Mutations in a minibinder against a PAAR domain-containing protein

The target was a PAAR domain-containing protein from Morganellaceae, possibly a single domain of it, with this sequence: MLKNIIRQGDKTSHGGSVLSGDECFQVLGKGVARVNDPVSCPKCGGHQTIVEGTSTTVGTNQQGVALEGMKTSCGAVLIASQTLCQIKIM

The site consisted of a strand near the target's C terminus and the loops around it. The design set against it was a minibinder of 77 residues, which began as: QNDIIVIKSLDDLKKTPKNFKDGQLLEYKDEKKGRTFRIISFTDENGKRKVRLERTRGGRVRSEIKTFKELEEILNQ

The predicted pose of the binder on its target:
């Protein structure tokens, strides 16, 4: 199953946005989103984060990569803005 | 680790970060011509980034080392 990689600036189903990504791992010029990266949420407010990720990790903190359809701490769904870099989940 | 990173853009392949773990599976997929290249490793030699890739030709798996310019030429064939 192929899933699109989520990046900094990608939207959520609650109208929010992914606020950061890994500066060293970029897709089409934007940092890849990871578990614990901050997410804005106009619907729910407060501090939200990405709570799901792959077994594939990136960066010095070894955080899982966020994919389309994965969830934030308030239950919003991450929405990818690109289809050119994906992870095949086995 | 069974995940495979699939890259369909040569520009993104050029930007693939060096900090993937050893053994991370990568594929480059040329959807227009239906070709898939297994990416084994990236190297930096004298400021030039090269890619080691695997191709299947006539049922044989072969490993090749290409600059990105050379890979672009193959893809335009």
């Amino acid at each position: 199953m192929l899933k699109n990689i989520i990046r900094q600036g990608d939207k959520t189903s609650h109208g929010g946005s992914v606020l950061s990504g890994d500066e060293c791992f970029q897709v089409l010029g934007k940092g890849v989103a990871r578990v614990n990266d901050p997410v804005s949420c106009p619907k729910c407010g407060g501090h939200q984060t990405i709570v799901e990720g792959t077994s594939t990790t990136v960066g010095t903190n070894q955080q899982g990569v966020a994919l389309e359809g994965m969830k934030t701490s308030c239950g919003a769904v991450l929405i990818a803005s690109q289809t050119l870099c994906q992870i095949k989940i086995m | 680790q069974n995940d495979i990173i699939v890259i369909k853009s040569l520009d993104d392949l050029k930007k693939t970060p060096k900090n993937f773990k050893d053994g991370q599976l990568l594929e480059y997929k040329d959807e227009k011509k239906g070709r898939t290249f297994r990416i084994i490793s990236f190297t930096d030699e004298n400021g030039k980034r090269k890619v080691r890739l695997e191709r299947t030709r006539g049922g044989r798996v072969r490993s090749e080392i290409k600059t990105f310019k050379e890979l672009e030429e193959i893809l335009n064939q």

Every structure and effect described here was computed, and none was measured.

In the starting complex, the binder's first strand paired with the target's strand, with backbone hydrogen bonds running from binder I4, V6 and K8 to target K88, Q86 and L84, respectively. Binder I5, P17 and F20 gathered around target F25, while binder D12 lay against target V27 and L28. Binder D3 hydrogen-bonded to target T56, and binder E27 formed a salt bridge with target K88.

The first candidate changed I to W at binder position 4, and the prediction was impaired binding. I4 had shared a backbone hydrogen bond with target K88 and rested against that residue. With tryptophan, the binder could not be placed with confidence. A plausible reading is that the bulky indole suited this paired strand less well than a beta-branched isoleucine.

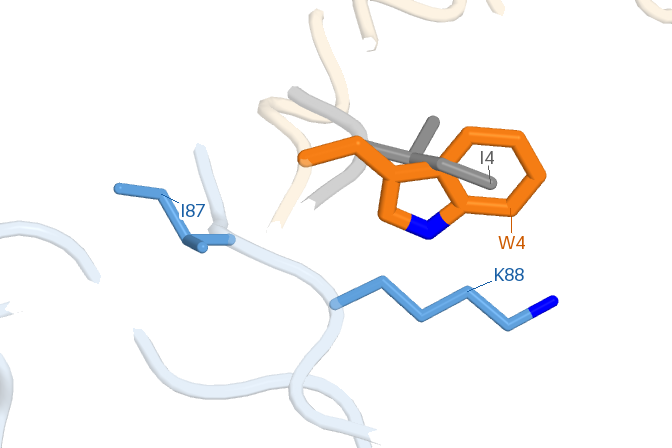
I to W at binder position 4, with the old side chain in gray, the new one in orange and target I87 and K88 in blue. These views use one predicted model apiece and draw its polar contacts as dashes; the text goes by what most predictions agree on, which may be fewer bonds.

What N to S at position 2 produced was essentially unaltered predicted binding. N2, in a loop, had only grazed target M90, and serine brushed target T56 and M90 just as lightly. Exchanging small polar residues at the fringe apparently mattered little, and asparagine stayed.

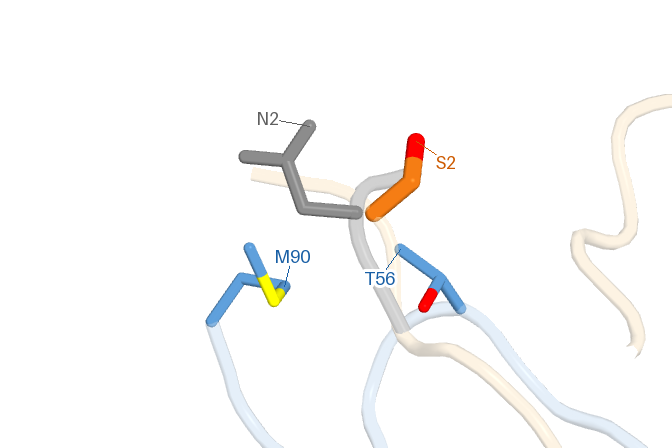
N to S at position 2, beside target T56 and M90.

For P to L at position 17, the computed effect on binding was unfavorable. The proline had leaned on target F25 from a binder loop, and the leucine variant gave no reliable complex. Since leucine is also hydrophobic, the loss may have had more to do with proline's shape or its restraint of the loop.

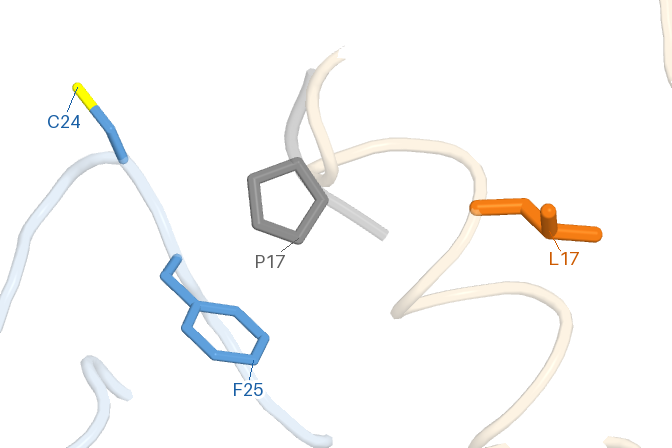
P to L at position 17, with the variant laid onto the earlier design's pose near target C24 and F25.

With I to V at position 7, modelled binding was impaired. I7, in the first strand, had made only glancing contact with target L84 and C85, yet removing one carbon left the binder's placement uncertain. Such light contacts did not explain the result.

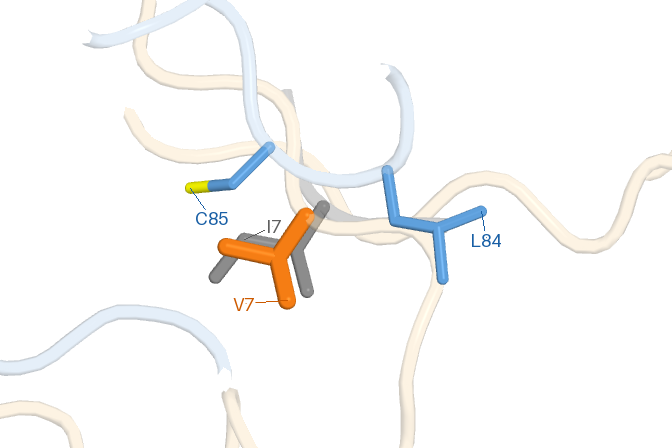
I to V at position 7, beside target L84 and C85.

Changing V to Q at position 6 produced weaker predicted binding. V6 had sat against target L2 and K88 while its backbone bonded to target Q86. No trustworthy arrangement emerged for glutamine, whose long polar side chain was probably a poor substitute for a compact hydrophobic one in the middle of the pairing.

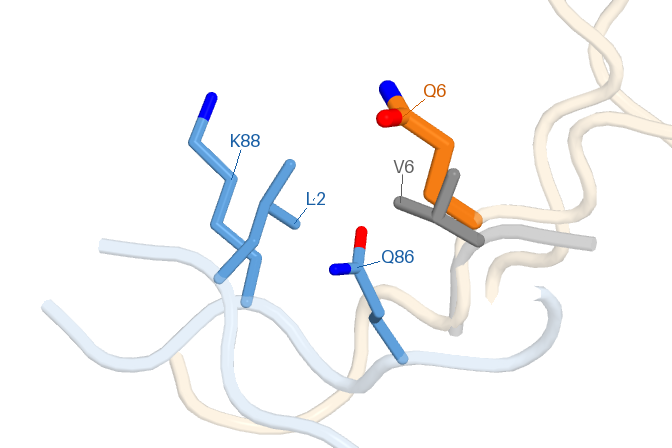
V to Q at position 6, with target L2, Q86 and K88.

The call on K to F at position 8 was unfavorable for predicted binding. K8, just beyond the first strand, had lain against target L84, bonded to its backbone and made a further hydrogen bond to target Q86. The phenylalanine variant had no dependable pose, so it was unclear which of these interactions, if any, accounted for the loss.

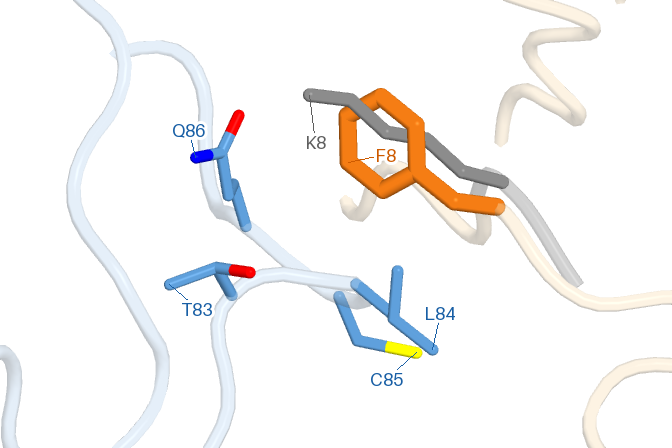
K to F at position 8, with target T83, L84, C85 and Q86.

The prediction for V to T at position 6 was impaired binding, and the complex was again uncertain. Threonine has nearly the shape of valine but replaces a methyl with a hydroxyl. Together with the glutamine result, this suggested that the surface offered by target L2 and K88, presumably through the lysine's aliphatic stem, preferred a nonpolar partner.

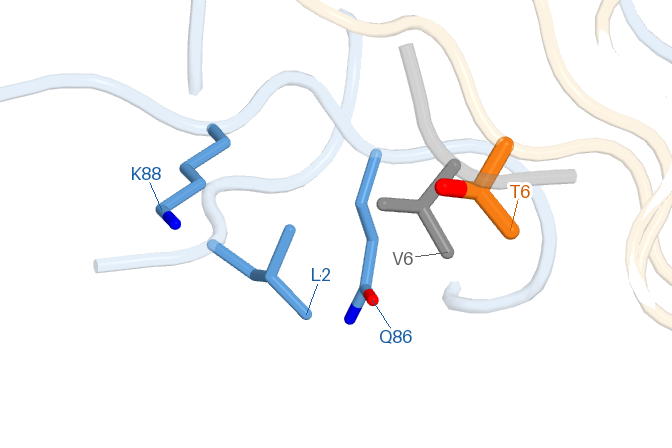
V to T at position 6, with target L2, Q86 and K88.

N to Y at position 2 gave weaker modelled binding. Asparagine had merely brushed target M90, and with tyrosine the binder found no convincing position. Given that serine had been tolerated, the ring's size may have been the difficulty, though the contacts did not establish this.

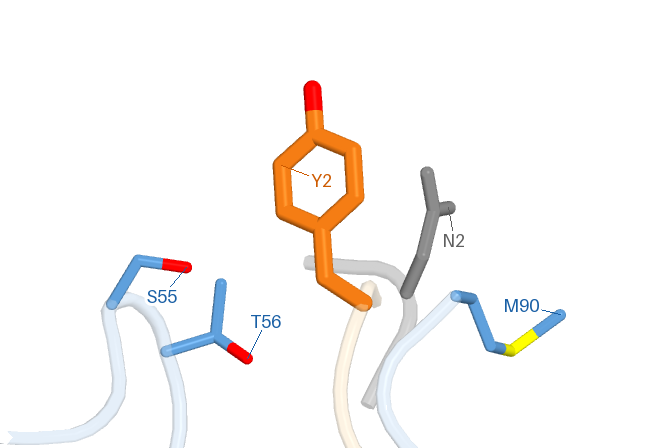
N to Y at position 2, near target S55, T56 and M90.

For T to W at position 16, the predicted effect on binding was strongly favorable. T16, in a loop, had made no lasting contact with the target, whereas tryptophan reached both F25 and C85. The indole probably helped by covering hydrophobic surface between the target's loop and its strand. Binder F20 lost its contact with target F25, but even so this candidate became the best design so far, and W16 was carried forward.

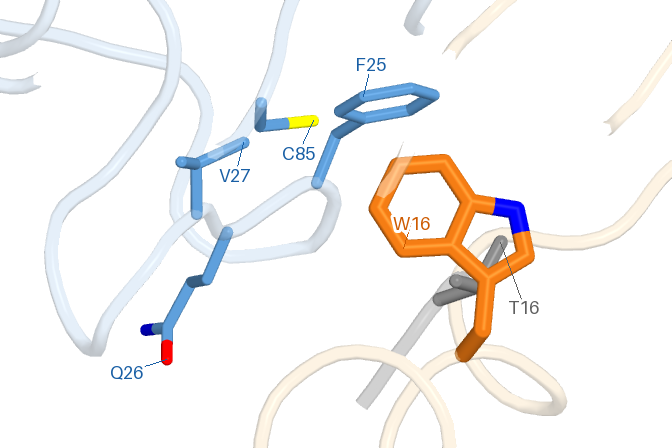
T to W at position 16, with target F25, Q26, V27 and C85.

On that background, S to T at position 9 was predicted to leave binding about the same. Both loop residues rested against target L84, and the added methyl found no new partner. Serine was retained.

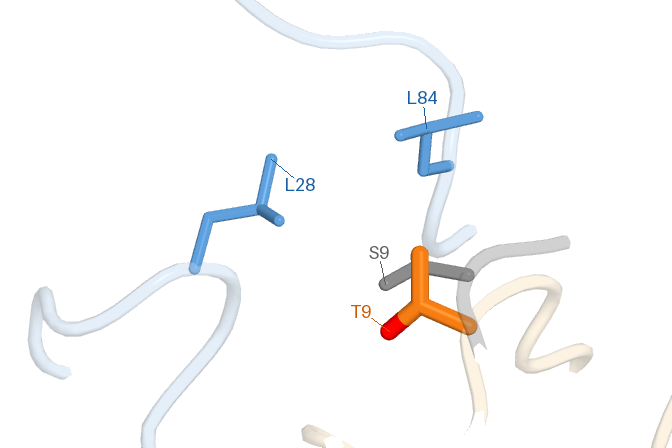
S to T at position 9, beside target L28 and L84.

What D to S at position 3 produced was weaker computed binding. From its loop, D3 had hydrogen-bonded to target T56 and pressed against target I87. Serine only skimmed those residues and target S55, K88 and I89. The shorter, uncharged side chain seemed unable to anchor this end of the strand, and the mutation was dropped.

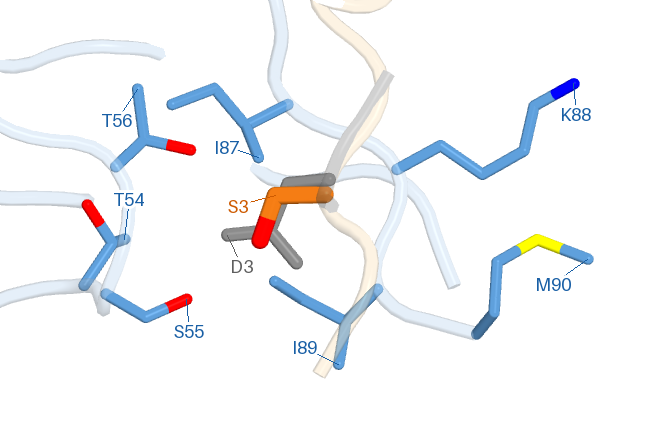
D to S at position 3, with target T54 to T56 and I87 to M90.

D to I at position 12 was favorable for predicted binding. D12, in the first helix, had lain against target V27 and L28 and hydrogen-bonded to the L28 backbone. Isoleucine gave up that bond, kept both neighbors and added target L84 and C85. In such nonpolar surroundings, a branched hydrocarbon was probably worth more than a carboxylate and its hydrogen bond. The best design so far now carried both I12 and W16.

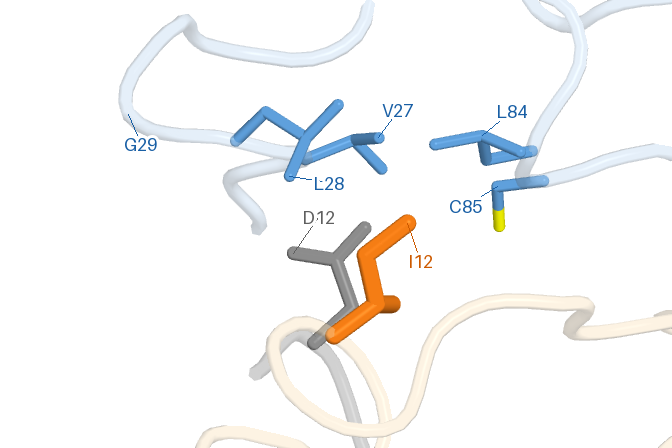
D to I at position 12, with target V27, L28, G29, L84 and C85.

The modelled result of E to K at position 45 was impaired binding. Neither residue, on the binder's fourth strand, kept contact with the target. Elsewhere, binder D3 gained a hydrogen bond to the backbone of target T56, while binder W16 lost its hold on target F25 and C85. That loss may explain the outcome, although how the charge reversal brought it about was unclear. Glutamate stayed.

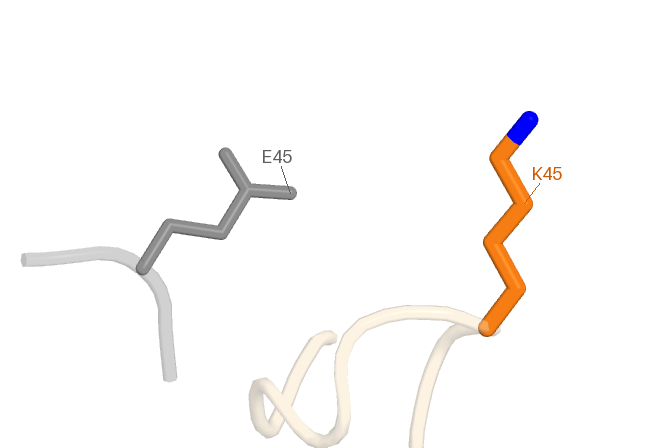
E to K at position 45, with the old binder laid onto the new pose and no target residue near enough to draw.

K to A at position 8 produced little change in expected binding and was not kept. Alanine preserved the backbone bond and packing with target L84 but lost the hydrogen bond to target Q86, and binder D3 lost one to target S55. In this design, the lysine side chain appeared dispensable.

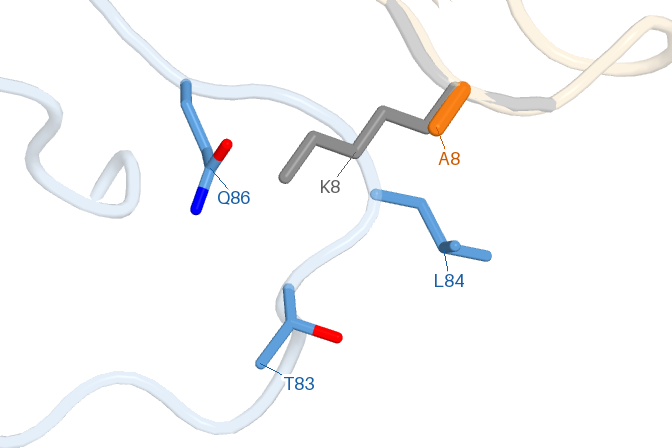
K to A at position 8, with target T83, L84 and Q86.

For K to Y at position 8, the computed effect on binding was neutral, so lysine remained. Tyrosine kept the interactions with target L84, and both hydrogen-bonded to and lay against target Q86, while binder V6 lost its contact with target K88. An aromatic ring could therefore fit here. The earlier loss with phenylalanine might have reflected its missing hydroxyl or a less forgiving background without I12 and W16.

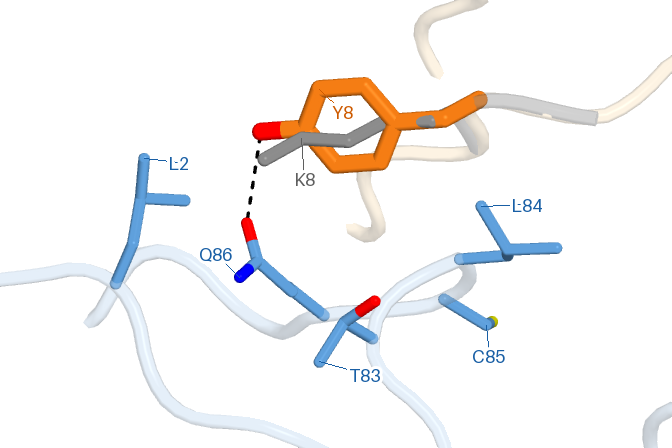
K to Y at position 8, with target L2, T83, L84, C85 and Q86.

The prediction for W to L at position 16 was essentially unaltered binding, and tryptophan was kept. Leucine still met target F25 but no longer reached target C85. A smaller hydrophobic side chain seemed sufficient, at least with isoleucine already at binder position 12.

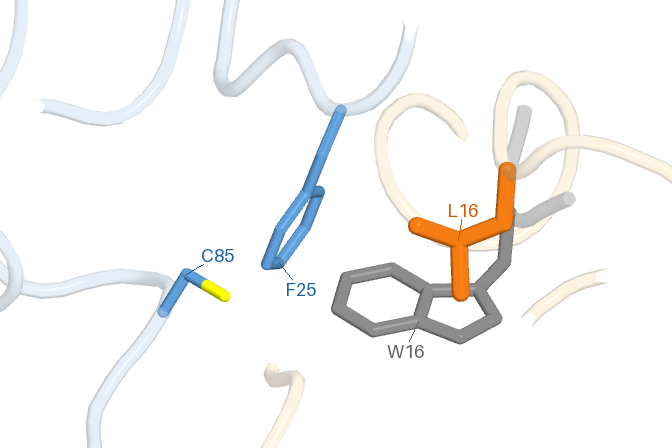
W to L at position 16, beside target F25 and C85.

The best design overall combined T to W at position 16 with D to I at position 12. It had a confidently modelled interface and was predicted to bind far better than the starting design. Its sequence was: QNDIIVIKSLDILKKWPKNFKDGQLLEYKDEKKGRTFRIISFTDENGKRKVRLERTRGGRVRSEIKTFKELEEILNQ

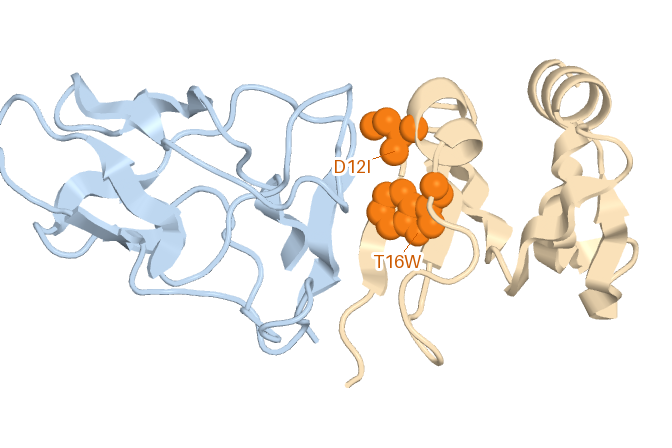
The whole final complex, with the target in pale blue, the binder in pale orange and the mutated side chains I12 and W16 as orange spheres.

Taken together, the predictions favored a binder that paired its backbone with target L84, Q86 and K88 and covered the adjoining hydrophobic surface. The gains came from a sizeable nonpolar residue at binder position 16 against target F25, with leucine serving about as well as tryptophan in the final background, and from isoleucine at position 12 among target V27, L28, L84 and C85. Along the binder's strand, they favored isoleucine at positions 4 and 7 and valine at position 6, preceded by aspartate at position 3 to hydrogen-bond with target S55 and T56. Binder I5 on target I87, binder F20 on target F25 and V58, and the salt bridge from binder E27 to target K88 also belonged to the final interface, though none was tested by mutation.

Binder position 2 tolerated serine, position 9 threonine, and position 8 alanine or tyrosine once I12 and W16 were present. In the starting design, the predictions argued against polar residues at position 6, tryptophan at 4, valine at 7, tyrosine at 2, phenylalanine at 8 and leucine in place of P17. In the improved designs, they disfavored shortening D3 to serine and reversing the charge of E45, even though that residue lay away from the target.